Q: Which surface of the bacterial RNA-binding protein KhpA does this antibody Fv cover?

Target sequence: MTNETPVYQKVLEEILRSLVNHPDNIVVTRRVDEMGVLLSIKLHPQDMALVIGRNGENINAIKKIVKAIGKRHFARVNIKVEEPTNLEKQTSLLKSEEIIKKLKEEA

Starting heavy and light chains: VH: EVQLVESGGGLVQPGGSLRLSCAASGYTISDYVNNWVRQAPGKGLEWVGMINDDWGPIRYNQKFKDRFTISVDKSKNTLYLQMNSLRAEDTAVYYCARDASFLYLLGIGYWGQGTLVTVSS VL: DIQMTQSPSSLSASVGDRVTITCRASKTDYSIYAWYQQKPGKAPKLLIYSTSKLQSGVPSRFSGSGSGTDFTLTISSLQPEDFATYYCQQSNELSVTFGQGTKVEIK

Co-folded model of the target and the binder:
């Protein structure tokens, strides 16, 4: 058996790609330990709110579905969304400010 | 208290069939991954397969997938191993066994005492 | 299809000895590892799960370690009740594989 991506991870990735504005920034990693399978999600910082949703409603629904699929595949799946690093947050803000500055200069 | 009791072993001729039962108590069988493991006399442990619930996925050691079938009856809280086309090399003690916790794949924590299957002309 | 190779096949030791048994996996494929003890005529008993975690009720003289594909069970001070056969085991979402066993005998 190869290290092929399992169905529960493929489903998670497709849901995420359908929800976000920056699908090419999605990274899902899989690790296994005594707590089961951990899927860690990295997103573009601007997509965090889209995936989490109001009061966590979106991420909780995603977790429920993916965990149910995991049970069908001999996996106890846990999911976390990684917080952007301070550098990633700063880079995103600087890029946005740079664009606004360029727009002002062109006006 | 978790207990697993195998039954149904015995003497069978090559080419024959046999169904082993494993009565589980102290837990609901469909809440955990349950396994069959065998051990030929004087040999090591060999995993036969596992099942997650009575309507869920089953994994087999590929050596047995064409001849052995694992199933669960929730109403009897019982695990089964149907063995067909038996061969002399299938002679072994067969254990039913439950994973240690609901956290899948952590190891097989509860074992029955085993039932002996002898395949001999 | 992951093979588990134990070393040695057997060993002789005295009460109080430090005993080390090794196990090598042919590859890792999101696998988790365990160790079992089996006495003649008895079912196996889980000792160590997740490479190094001690199962409840197992004496602290037993320990597990390892990384990658190389794993070790250690008994720090062998006791009379520890003369048995020991098995390593890997499991993943697809299968469970046992090592061939190591018999620990009285010297």

A: It covers an acidic strand and turn from Arg30 to Met35, a largely basic helix end and loop from Lys71 to Arg76, and part of the N-terminus. All structures and binding effects here are computed predictions, not laboratory measurements. Numbering runs sequentially along each chain. Antibody residues are marked heavy or light, and unmarked residues are the target's.

Q: How does light I32E, in CDR-L1, alter recognition of the target?

A: Predicted recognition worsens sharply, so the starting design stays. Light Ile32 rests against Asp33, and the variant has no reliable pose. A glutamate here probably repels that aspartate.

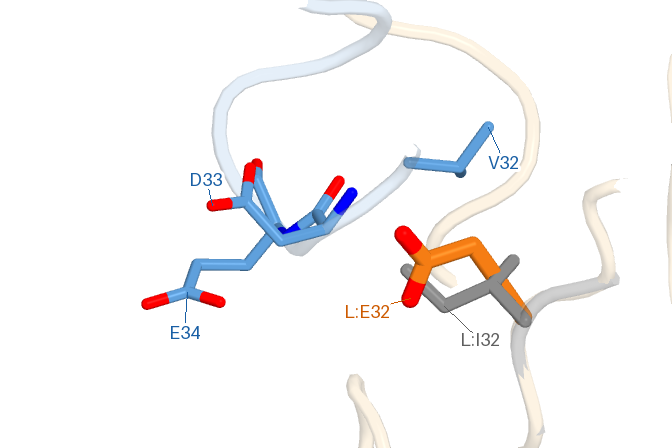
Light I32E on the earlier pose near Val32, Asp33 and Glu34, with the old side chain gray, the new one orange and target residues blue. Here and below, any dashes link polar atoms that lie close in one sampled model; the text counts only contacts that most of the models share.

Q: Does binding get worse or better with heavy R59D plus heavy L106F?

A: Much worse, by prediction, and the pair is dropped. Heavy Arg59 in CDR-H2 lies against Phe74, and heavy Leu106 in CDR-H3 against Glu34. No convincing complex emerges. Either the charge reversal or the added bulk could be responsible.

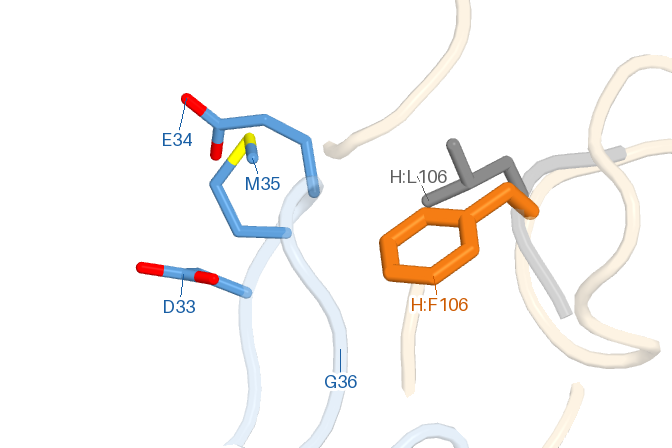
Heavy L106F on the earlier pose, with Asp33, Glu34 and Met35.

Q: What is the expected affinity change for heavy P57A?

A: An increase is expected, making this the best design so far. Alanine keeps proline's contacts with Arg72 and Phe74, and nearby heavy Trp55 now reaches Lys71. Removing the rigid ring may let CDR-H2 settle against the helix end.

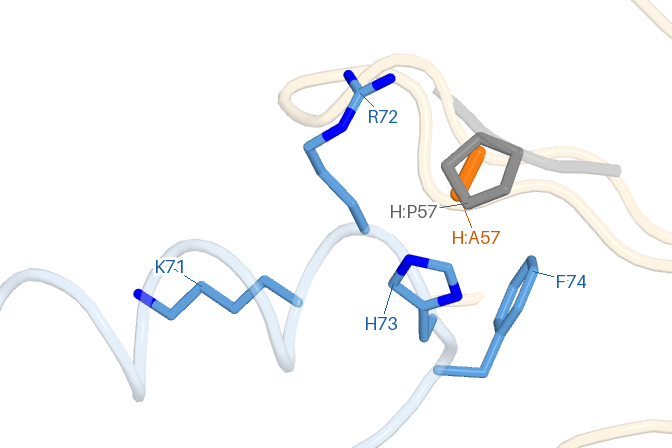
Heavy P57A, with Lys71, Arg72 and Phe74.

Q: Can I order heavy R59T without worrying about losing binding?

A: No, predicted binding drops, so heavy Arg59 stays. Threonine still touches Phe74. Light Tyr30 loses Val32, but new contacts appear, including a salt bridge from light Glu93 to Arg30, so the contacts do not clearly explain the decline.

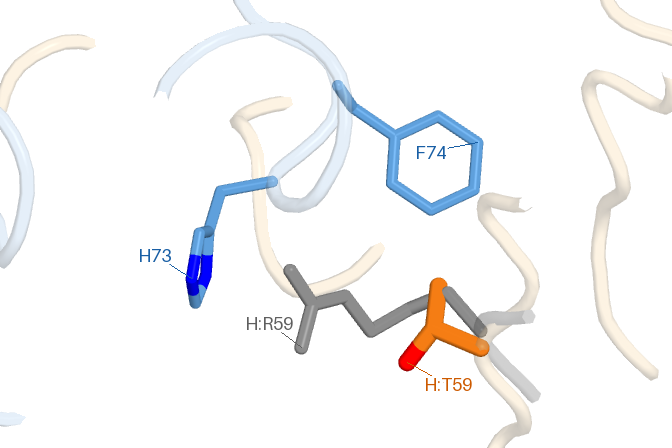
Heavy R59T, with His73 and Phe74.

Q: How does heavy A57M with light E93L affect recognition?

A: It worsens greatly in the prediction, and neither change is kept. Heavy Ala57 sits against Arg72 and Phe74, while light Glu93 in CDR-L3 hydrogen-bonds to Tyr8 and touches Ala75. The variant cannot be placed with confidence. Leucine cannot make that side-chain bond, and methionine may crowd its site, but the effects are not separable.

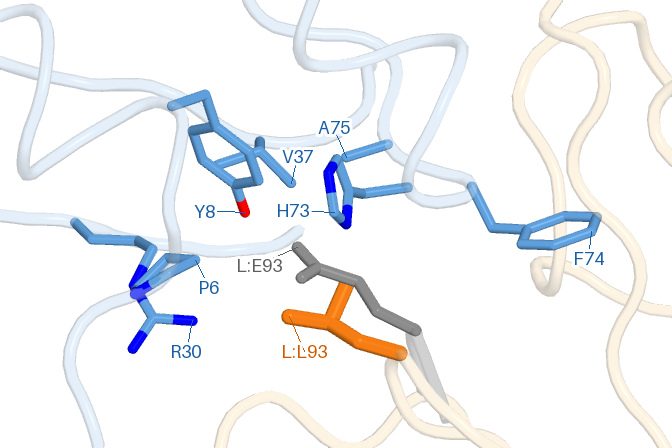
Light E93L on the earlier pose, with Tyr8, Arg30 and Ala75.

Q: Is binding worse or better with light I32F and light S50D?

A: Far worse, the model predicts, so both are left behind. Light Ile32 contacts Asp33, and light Ser50 in CDR-L2 hydrogen-bonds to Glu34. With no dependable pose, the cause is uncertain: aspartate may repel Glu34, or phenylalanine may be too large.

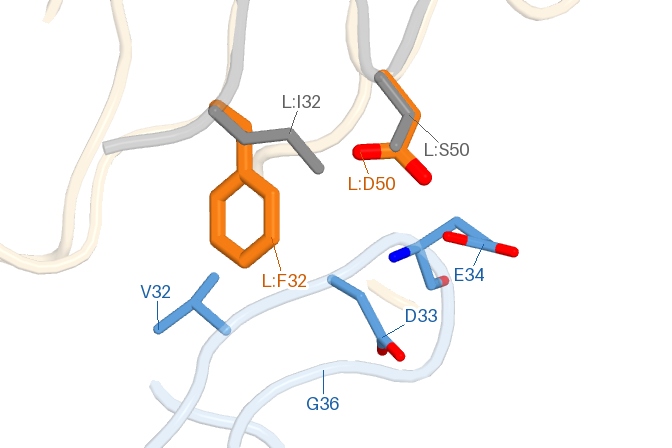
Light I32F and S50D on the earlier pose, with Val32, Asp33 and Glu34.

Q: What should heavy Y104G plus light Y30H do to affinity?

A: A large decrease is predicted, and both tyrosines stay. Heavy Tyr104 lies against Ala75 and Arg76, and light Tyr30 against Arg30 and Val32. The variant finds no trustworthy arrangement. Shrinking the aromatic surface on both patches plausibly removes too much packing, though neither change is tested alone.

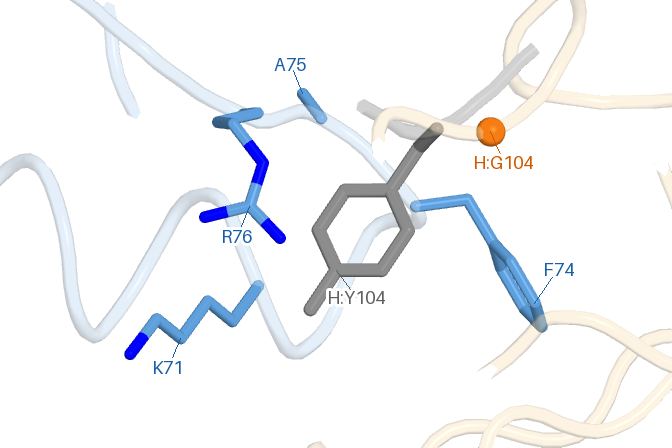
Heavy Y104G, with Phe74, Ala75 and Arg76.

Q: Can I order heavy N52R with heavy A100F and keep binding?

A: Yes, predicted binding improves, and this becomes the best design so far. Heavy Arg52 contacts Phe74 as the asparagine does, while heavy position 100 has no consistent target contact before or after.

CDR-H3 gains hydrogen bonds, from heavy Leu103 to Arg76, backbone to backbone, and from heavy Tyr104 to Arg30. Heavy Trp55 adds Ala75, while a few packing contacts elsewhere disappear. The benefit may come from repositioned loops, and neither change can be credited alone.

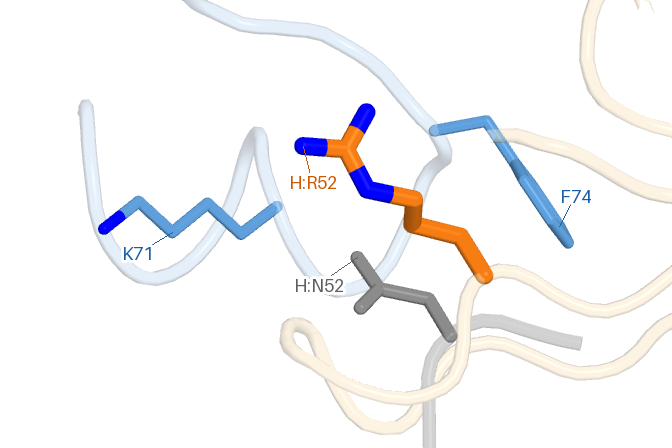
Heavy N52R, with Lys71 and Phe74.

Q: How does heavy G56W alter recognition?

A: Predicted recognition is essentially unchanged, so the glycine stays. Both residues hydrogen-bond to Arg72 through their backbone, which presumably explains why the added ring matters little.

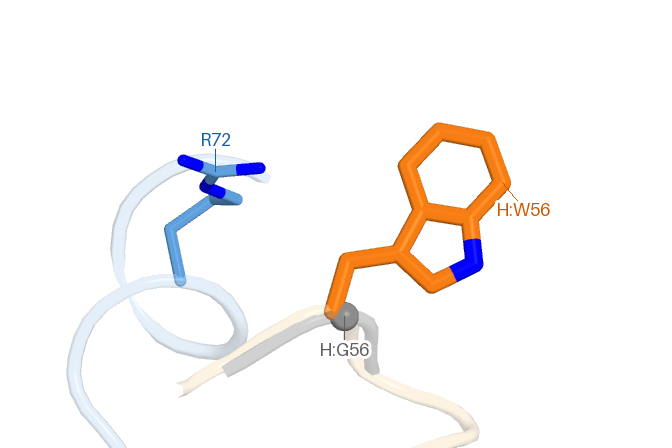
Heavy G56W, with Arg72.

Q: Does heavy W55E make binding worse or better?

A: Much worse, according to the prediction, so it is not kept. Heavy Trp55 spreads across Lys71, Phe74, Ala75 and Arg76. Glutamate retains only Lys71 and adds a backbone bond to Arg72, while CDR-H3 loses its hydrogen bonds to Arg76 and Arg30. Complementary charge apparently cannot replace the broad ring, even on this basic patch.

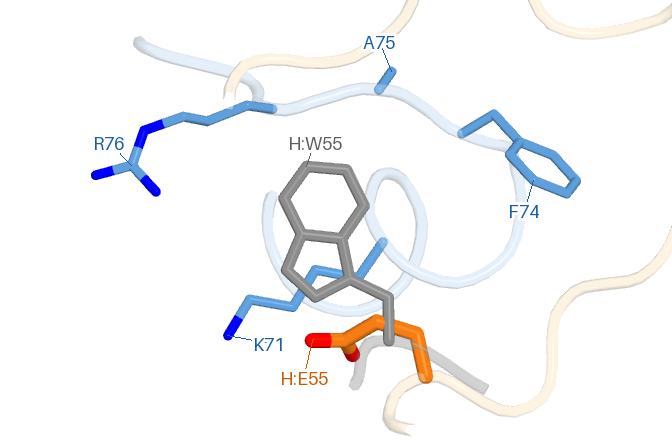
Heavy W55E, with Lys71, Phe74, Ala75 and Arg76.

Q: What affinity change is expected for heavy L103G?

A: A predicted increase, giving a new best design so far. Heavy Leu103 leans on Met35 and Arg76. Glycine gives up that packing, keeps the backbone bond to Arg76 and adds one to Glu34. Heavy Phe102 also pairs its backbone with Glu34, although light Tyr49 loses its bond to that residue. Removing the side chain probably lets the two main chains approach more closely.

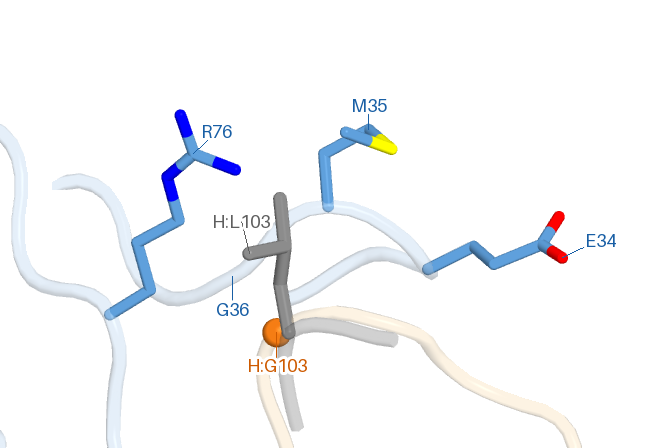
Heavy L103G, with Glu34, Met35 and Arg76.

Q: Can I order light I32L without losing binding?

A: Yes, predicted binding holds about steady, though the change is not carried forward. Light Ile32 by now only grazes Val32, as does leucine, so a similar hydrophobic side chain seems to serve equally well.

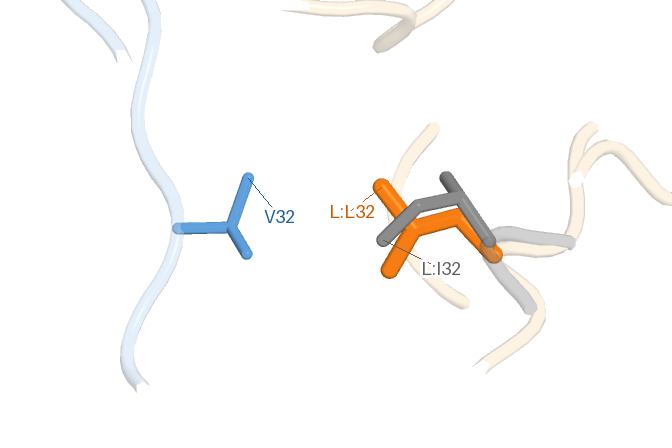
Light I32L, with Val32.

Q: What does heavy R52V do to recognition?

A: Predicted recognition worsens sharply, so heavy Arg52 remains. Valine still touches Phe74, and heavy Tyr104 gains a contact with it, so the contacts leave the loss unexplained. Arginine's length and charged end may suit the aromatic ring better than a short, branched side chain.

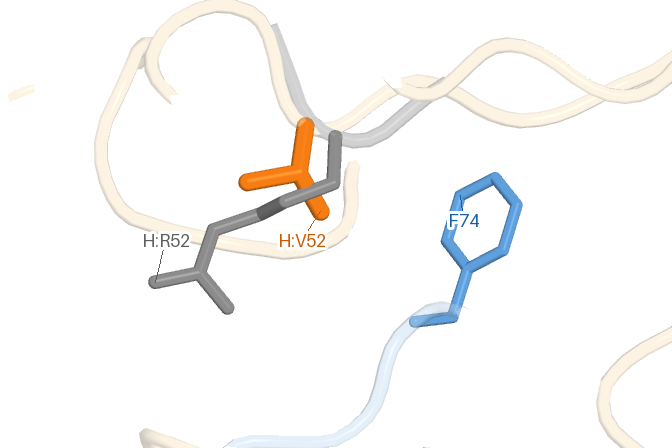
Heavy R52V, with Phe74.

Q: Is binding worse or better with heavy F102P?

A: Most likely neither, by prediction, and the phenylalanine stays. Heavy Phe102 contacts Met35 and Arg76 and pairs its backbone with Glu34. Proline, lacking a backbone NH, only brushes all three. Heavy Ser101 gains a bond to the Glu34 backbone, which may compensate.

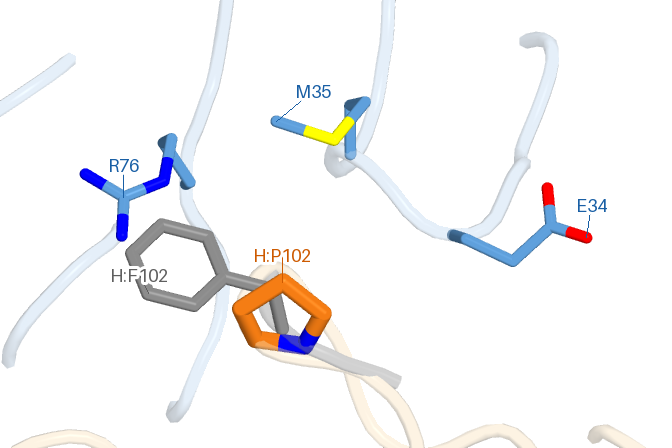
Heavy F102P, with Glu34, Met35 and Arg76.

Q: What is the expected affinity change for heavy W55L?

A: A decrease is expected, so the tryptophan is retained. Leucine keeps Lys71, Phe74 and Arg76 but loses Ala75 and the backbone bond to Arg72. Heavy Asp54 gains a salt bridge to Arg76, while heavy Arg52 comes close to that same positive charge. Hydrophobicity alone seems insufficient without the ring's breadth.

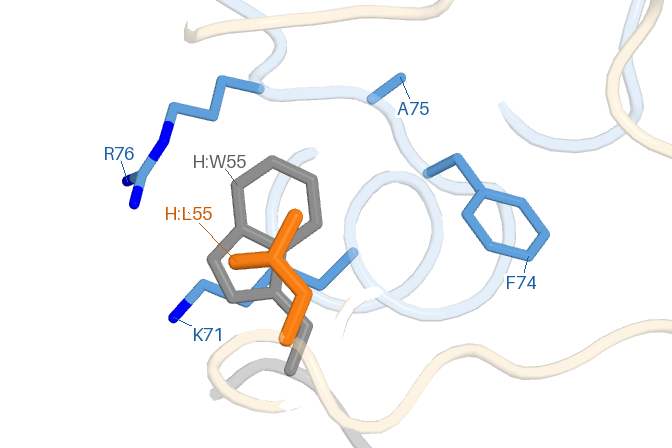
Heavy W55L, with Lys71, Phe74, Ala75 and Arg76.

Q: Which design is best overall?

A: The one carrying heavy N52R, P57A, A100F and L103G, with the light chain unchanged. It is predicted to bind far better than the start, with a confidently modelled interface.

Final sequences: VH: EVQLVESGGGLVQPGGSLRLSCAASGYTISDYVNNWVRQAPGKGLEWVGMIRDDWGAIRYNQKFKDRFTISVDKSKNTLYLQMNSLRAEDTAVYYCARDFSFGYLLGIGYWGQGTLVTVSS VL: DIQMTQSPSSLSASVGDRVTITCRASKTDYSIYAWYQQKPGKAPKLLIYSTSKLQSGVPSRFSGSGSGTDFTLTISSLQPEDFATYYCQQSNELSVTFGQGTKVEIK

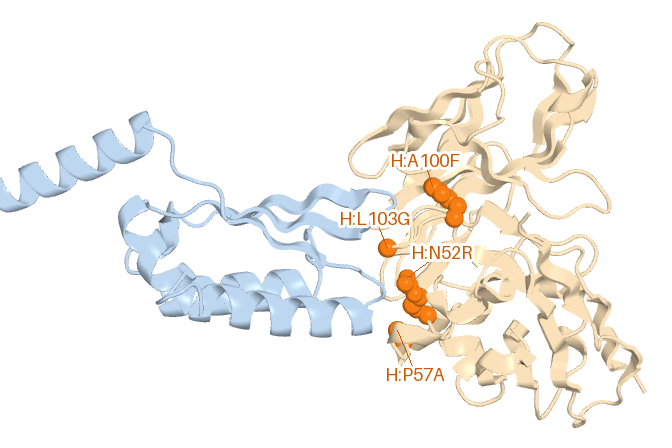
The final complex, with the target pale blue, the binder pale orange and the changed side chains as orange spheres.

Q: What does this target want from a binder?

A: The predictions favor enclosing Phe74, here with heavy Val33, Met50, Arg52, Trp55, Ala57, Arg59 and Leu105. They prefer a broad aromatic ring at heavy 55, long arginines at heavy 52 and 59, and alanine over proline at heavy 57.

In CDR-H3 they favor glycine at heavy 103, whose backbone bonds to both Glu34 and Arg76. Heavy Tyr104, light Tyr30 and light Glu93 hold the surface around Arg30 and Tyr8 and look worth keeping, although each is replaced only alongside another change. Heavy 56 and 102 tolerate the substitutions tried, and light 32 accepts isoleucine or leucine.

The predictions argue against shrinking heavy 52, 55 or 59, against trading the ring at heavy 55 for charge, and against placing acidic side chains beside Asp33 and Glu34.